Substitutions in a minibinder against a DUF2249 protein

The target is a DUF2249 domain-containing protein from Pleomorphomonas.

Target sequence: MTDTATRDLELDVRGLPCVNRRAIIFGSFDRLADGESLVVINDHEPVGLRGHFEDIVPGRYRWEALPRTDEAFRVRITRAAFDPELAREGAAALAALARHSCDH

Starting minibinder: NKLEKKEIEKEFNKKEEESKELVDLMLKEGIISKALASVYSEVIESAAKQFKSMNDEKKEEALILISQFNEHLISHYEEKKSQ

Predicted structure:
């Protein structure tokens, strides 16, 4: 019998220092089984966070930006077994972010 | 007040040591990777620097943050043990 689908774990990290946000997010990610997700709620676009995922778990996560408000930037992060396509997607996303930073 | 500051300092040092020991334990038991242990250690180091370099109001905030982090570490350890 298949277990009940795990609901997205919501992590509201607004108000925490950057290092604490990173630790809570990666600690929570570490607890996920493959296919399970968490939703990070941040007070600004979490540009640096994706870079950290690429540093630590390239090809082992899926990244989905969710609808946002002025007060909440939401990203769903799903744990996955290593997938070369996810690795290419992460590398491409990081390259695109670097180009945007240079352009302002 | 001097007594309040000394109590906050004692409690911060206690939480800092407990957190370091727990990260070390989780790494040695294979519960967390070296990469995650490094991320966790950065929190402890950052909190310690913040505690030393901040005004009295910010020292209490640093204590709250390290205490909440310590609770996260305990929860992480206990969840992994139950698997």
């Amino acid at each position: 019998m298949t277990d009940t689908a795990t609901r997205d774990l919501e992590l509201d990290v607004r108000g925490l220092p950057c290092v604490n946000r990173r630790a809570i997010i990666f600690g929570s990610f570490d607890r996920l089984a493959d296919g399970e997700s968490l939703v990070v709620i941040n007070d600004h676009e979490p540009v640096g966070l994706r870079g950290h995922f690429e540093d630590i778990v390239p090809g082992r996560y899926r990244w989905e930006a969710l609808p946002r408000t002025d007060e909440a930037f939401r990203v769903r992060i799903t744990r996955a077994a290593f997938d070369p396509e996810l690795a290419r997607e992460g590398a491409a996303a990081l390259a695109a972010l670097a180009r945007h930073s240079c352009d302002h | 007040n001097k007594l309040e500051k000394k109590e906050i300092e004692k409690e911060f040092n206690k939480k800092e040591e407990e957190s370091k020991e727990l990260v070390d334990l989780m790494l040695k038991e294979g519960i967390i990777s070296k990469a995650l242990a490094s991320v966790y250690s950065e929190v402890i180091e950052s909190a310690a620097k913040q505690f030393k370099s901040m005004n009295d109001e910010k020292k209490e905030e640093a204590l709250i943050l390290i205490s909440q982090f310590n609770e996260h570490l305990i929860s992480h350890y206990e969840e992994k043990k139950s698997q």

Every structure and every effect on binding described here comes from computation, not experiment.

1. We begin with I32N, in a binder loop. Of the two, this mutant and its parent, the starting design, the better predicted binder is the parent by far. I32 only grazes target D30, yet with asparagine the binder cannot be placed reliably. So slight a contact does not explain the loss; perhaps the isoleucine supports the binder's own fold.

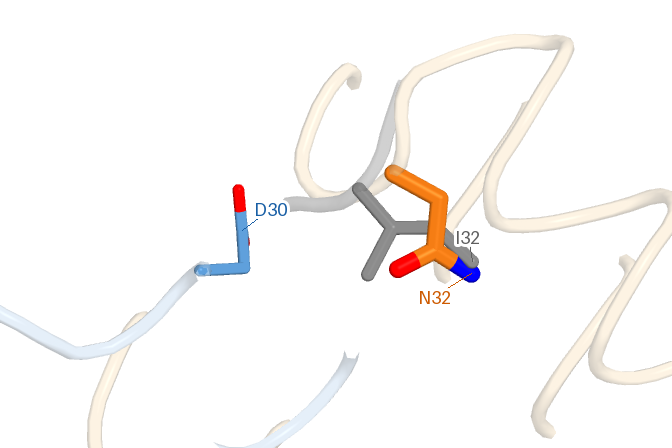
I32N near target D30, with the old side chain in gray, the new one in orange and target residues in blue. Here and below, any dashes link polar atoms that lie close in one sampled model; the description keeps to bonds found in a majority of the models.

2. The next mutant carries K58E, in helix 3. With it, the binder is predicted to hold the target far less firmly. K58 has no lasting contact with the target, and the mutant yields no trustworthy complex, so the contacts leave the cost of this charge reversal unexplained. We keep the parent.

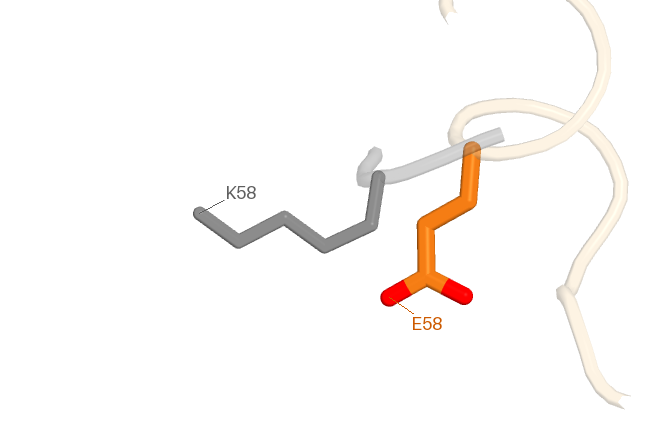
K58E, with no target residue close enough to be drawn.

3. Now we combine I31Q, L36V, E42V and L65A. The binder bearing them is expected to engage the target far less tightly than the parent does. In the parent, loop residue I31 brushes target D30, L36 in helix 2 rests on target F26, G27 and D30, E42 forms a salt bridge with target R22, and L65 in helix 3 meets target P17. The mutant's placement is uncertain. Shortening two leucines and removing a charge could all matter, but we cannot divide the blame.

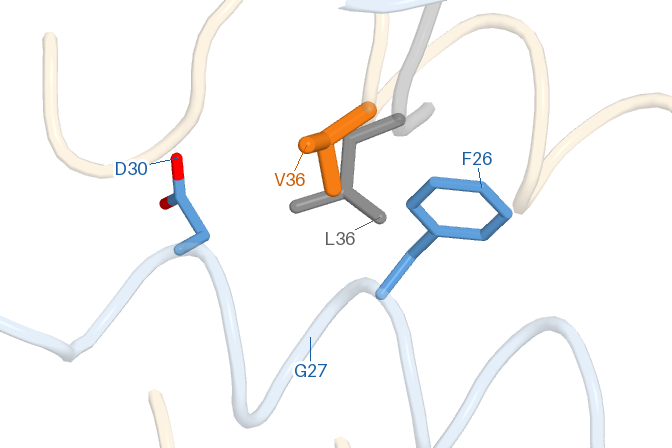
L36V with target F26, G27 and D30.

4. Y40T changes helix 2. By the prediction, it probably lowers affinity for the target sharply. The parent's tyrosine lies against target A23 and G27, whose small size leaves room for a ring. Threonine may be too short to cover that surface, although there is no dependable mutant complex to inspect.

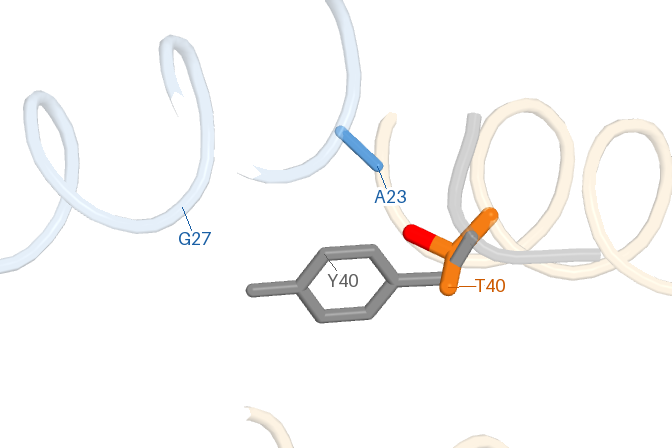
Y40T, overlaid on the parent's pose, with target A23 and G27.

5. One turn back along that helix is L36K. If the binder undergoes this substitution, its complex is expected to form much less readily. Leucine covers target F26, G27 and D30, whereas the lysine mutant finds no convincing position. Lysine could in principle pair with the aspartate, but a charge likely suits the neighboring phenylalanine poorly.

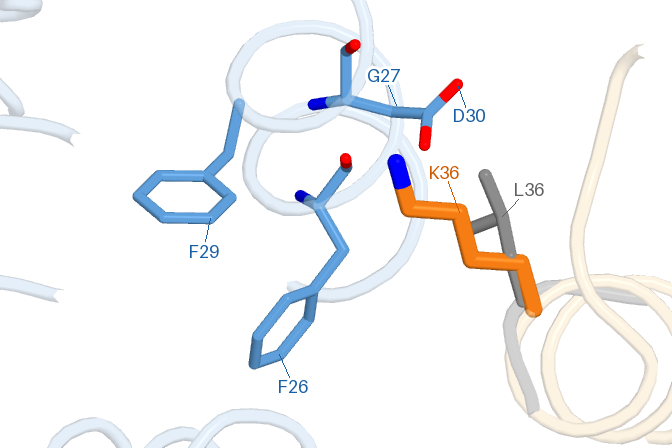
L36K, overlaid on the parent's pose, with target F26, G27, F29 and D30.

6. Still working from the starting design, we take L65V. Between parent and mutant, the better predicted binder is the mutant. Leucine touches target P17; valine keeps that contact, adds target V19 and hydrogen-bonds through its backbone to target N20. Binder Q68 also bonds to N20 and binder F69 reaches target A23, while binder Y40 leaves target G27 and binder V43 eases off target V19 and N20. The shorter side chain may let helix 3 settle closer. This mutant becomes the parent.

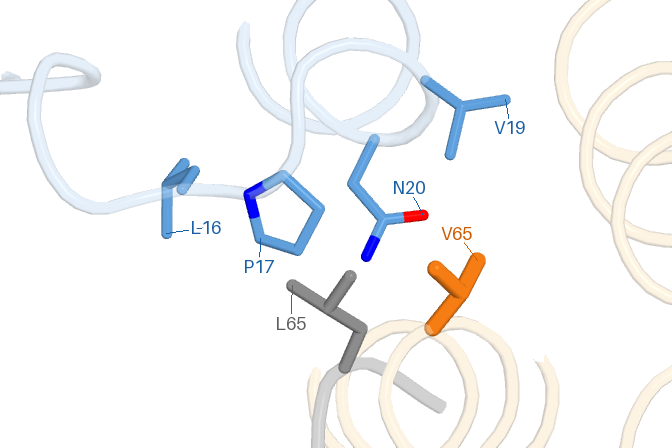
L65V with target L16, P17, V19 and N20.

7. Next comes Y40F. With it, the modelled binder holds the target far less firmly. Y40 now rests on target A23, and removing only its hydroxyl leaves no reliable complex. The tyrosine shows no hydrogen bond to the target, so the contacts do not tell us why.

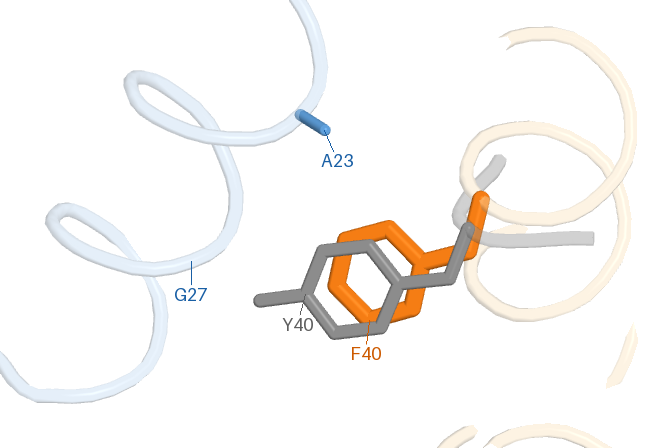
Y40F with target A23 and G27.

8. V43T replaces a methyl with a hydroxyl in helix 2. The binder bearing it is predicted to engage the target more tightly than the parent does. Valine only skims target V19, N20 and A23, while threonine settles onto A23, and binder V65 lets go of target V19. Since the two side chains are similar in size, a small change in seating may be responsible. We carry V43T forward.

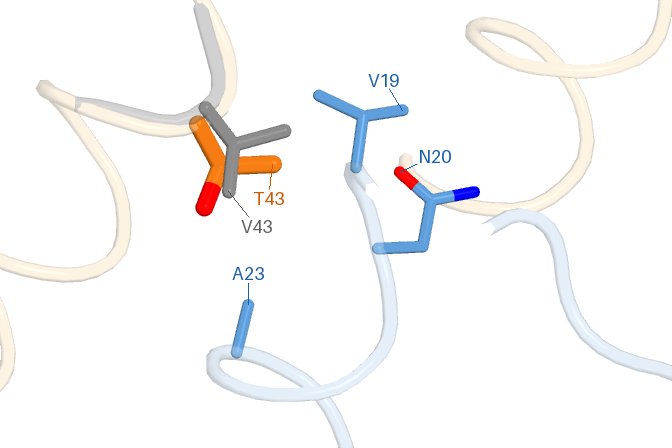
V43T with target V19, N20 and A23.

9. This mutant combines V39I, Y40F, A62Q and H72F. According to the calculation, the set probably boosts affinity. I39 keeps valine's contacts with target R22 and A23 and extends to target F26 and I56. F40 adds target G27 to A23, F72 covers target I24 and G27 as histidine does, and position 62 makes no steady contact either way. Binder F69 gains target N20, and binder H76 and Q83 gain hydrogen bonds to target R31, while binder E79 loses its salt bridge there and binder K80 loses packing against target D30. Better nonpolar coverage is a plausible cause, but no substitution is isolated. All four enter the parent, including Y40F, which fares so badly alone in an earlier background.

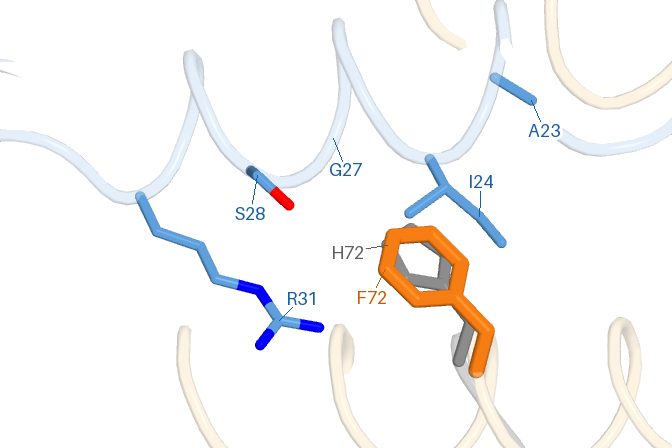
H72F with target A23, I24, G27, S28 and R31.

10. We turn to T43F. With this substitution, the complex is predicted to form far less readily. Threonine sits on target A23, and phenylalanine spreads over target V19 and N20 as well. But binder V65 and Q68 lose target P17, and V65 loses its bond to N20, although the backbone of binder F72 gains one to target R31. The ring seems to wedge part of helix 3 away, so threonine stays.

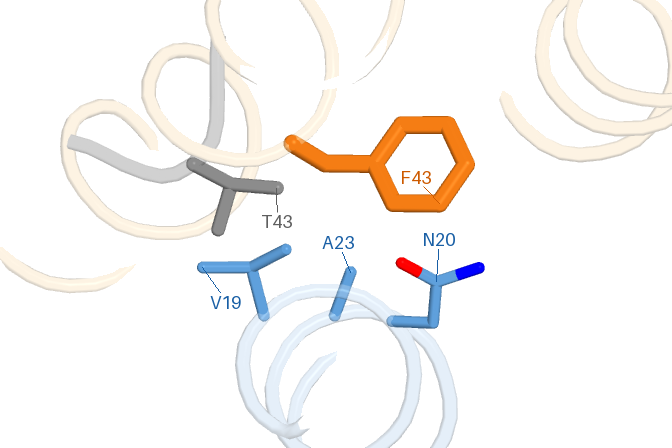
T43F with target V19, N20 and A23.

11. Here I39D, S46Y, E79W and K80H come together. Of the two designs, the parent is by far the better predicted binder. Its I39 occupies a largely nonpolar patch, its S46 grazes target V19, its E79 leans on target R31, and its K80 forms a salt bridge with target D30. The mutant cannot be positioned with confidence. Burying an aspartate, adding bulky rings or losing the ion pair might each contribute.

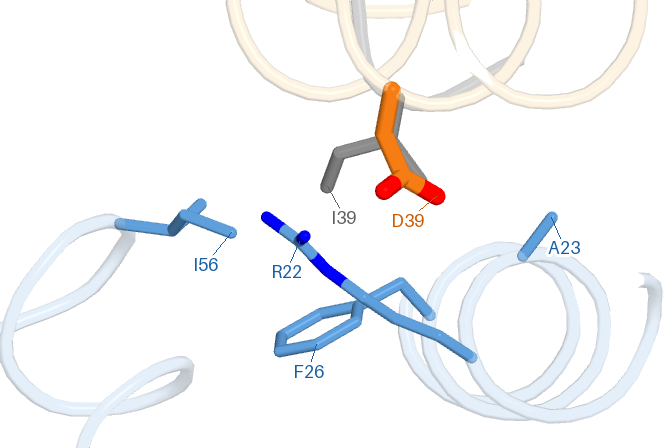
I39D, overlaid on the parent's pose, with target R22, A23, F26 and I56.

12. K80Y lies near the end of helix 3. With it, the binder is expected to hold the target less firmly. Both residues hydrogen-bond to the backbone of target D30, but tyrosine replaces the salt bridge with a neutral hydrogen bond. Binder S75 and Q83 also lose their bonds to target R31. Binder E79 regains its salt bridge and binder F69 reaches target I24, apparently without making up the difference. The positive charge probably matters here.

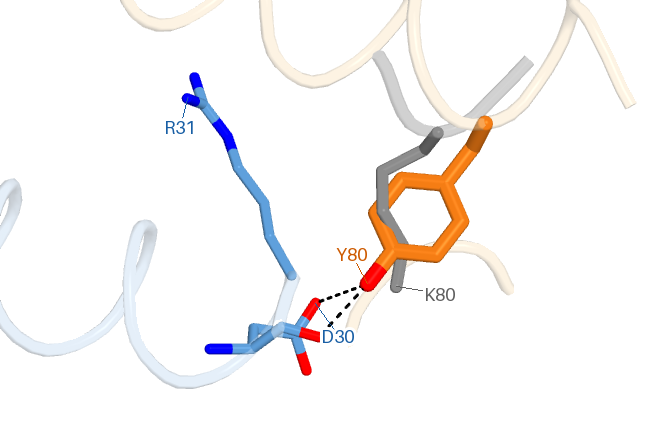
K80Y with target D30 and R31.

13. Back in the loop, we have I31Y. The binder bearing it is computed to engage the target about as tightly as the parent does. Either side chain merely brushes target D30, which may explain the tolerance. Binder Q83 loses its bond to the backbone of target R31 at no evident cost. The parent is unchanged.

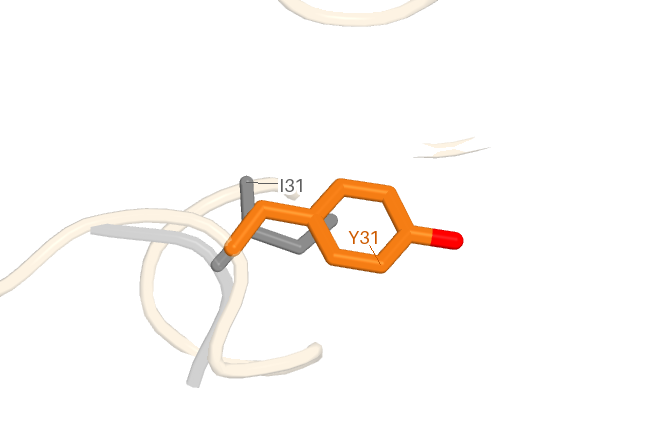
I31Y, with no target residue near enough to be drawn.

14. The next mutant carries I39V, T43M, V65L and F72H. By the prediction, they probably lower affinity a great deal. Three restore starting residues, at positions facing target F26, P17 and I24 in the parent, and methionine replaces the compact threonine on target A23. No credible complex emerges. Crowding at binder positions 43 and 65 would fit the earlier single substitutions, but remains an inference.

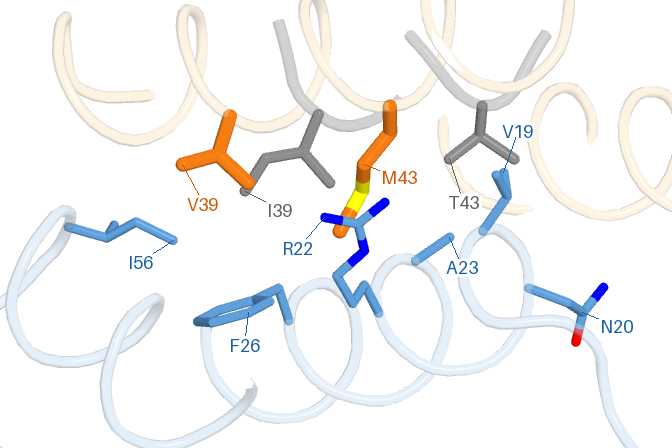
I39V and T43M with target V19, N20, R22, A23, F26 and I56.

15. Now consider I39L, F40Y, A47L and F69V. If the binder takes all four, its complex is expected to form less readily. L39 misses target I56, Y40 misses target G27, and V69 only skims target N20, where phenylalanine covers both N20 and A23. Binder V65 and H76 lose hydrogen bonds to target N20 and R31, and binder Q68 leaves target P17. These losses seem to outweigh L47's closer contact with target V19 and the restored salt bridge from binder E79. None of the four is kept, and none can be blamed alone.

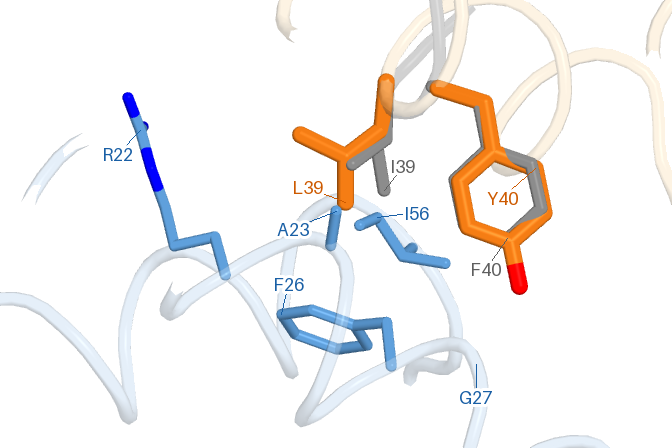
I39L and F40Y with target R22, A23, F26, G27 and I56.

16. Here is L36V on its own. Between parent and mutant, the better modelled binder is the parent. Leucine spans target F26 and D30, while valine reaches only D30. Binder F72 also leaves target G27, and binder S75 and H76 lose hydrogen bonds to target R31 and D30, respectively. Taken with L36K, this suggests a need for both reach and nonpolar character.

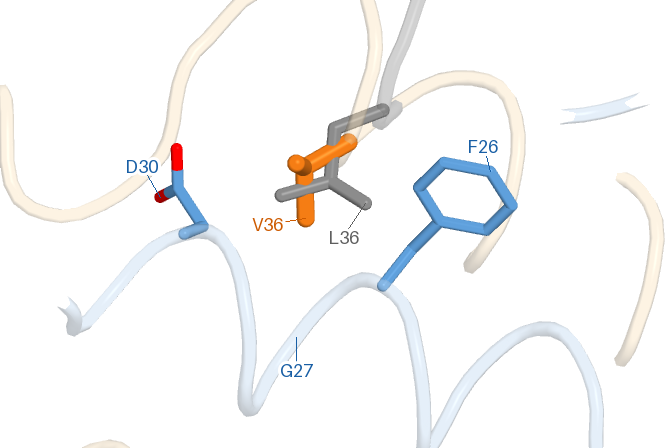
L36V with target F26, G27 and D30.

17. We take I39V alone. According to the calculation, it probably does not alter affinity much. Valine keeps target A23 but gives up target R22, F26 and I56, so isoleucine's extra contacts appear to be worth little in this background. The parent stays.

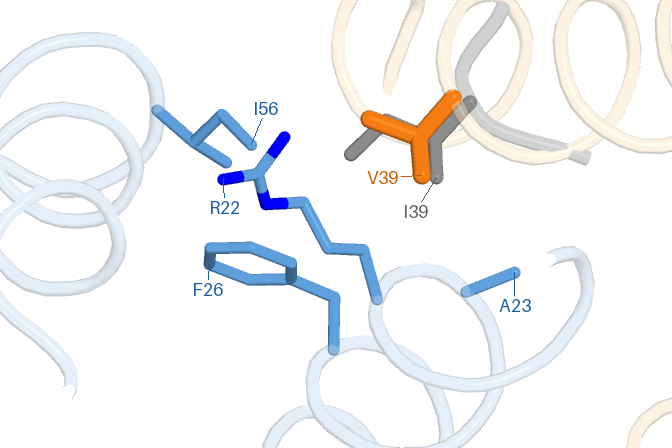
I39V with target R22, A23, F26 and I56.

The best design overall is mutant 9, which carries V39I, Y40F, V43T, A62Q, L65V and H72F. It is predicted to bind far better than the starting design, and its interface is modelled with confidence.

Final sequence: NKLEKKEIEKEFNKKEEESKELVDLMLKEGIISKALASIFSETIESAAKQFKSMNDEKKEEQLIVISQFNEFLISHYEEKKSQ

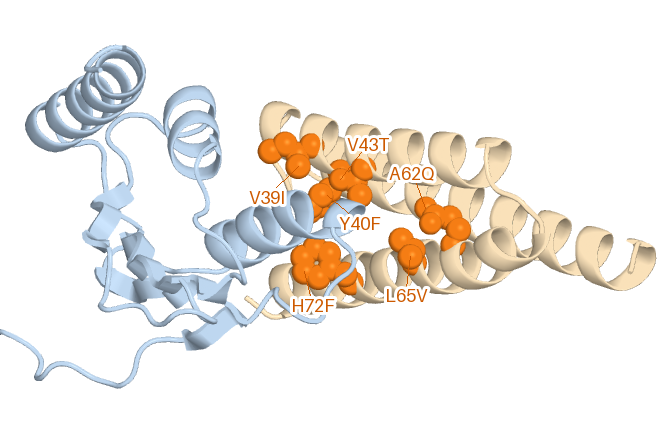
The whole final complex, with the target in pale blue, the binder in pale orange and the side chains that differ from the start as orange spheres.

So what does this target want? The predictions favor nonpolar side chains from binder helices 2 and 3 over target A23, I24, F26 and G27. On the binder, that means leucine at 36 and isoleucine or valine at 39. The best design also has phenylalanines at 40, 69 and 72, though their support comes only from combined substitutions, and F40 depends on its background. Toward target P17 and N20, compact residues are favored: threonine at binder position 43 and valine at 65. At the other end, target D30 and R31 are met by polar partners, binder S75, H76 and a positively charged K80.

The predictions argue against a lysine or a shorter side chain at binder position 36, threonine at 40, bulk at 43 and tyrosine in place of the charge at 80. They also favor leaving binder I32 and K58 alone, even though these residues make little or no contact with the target.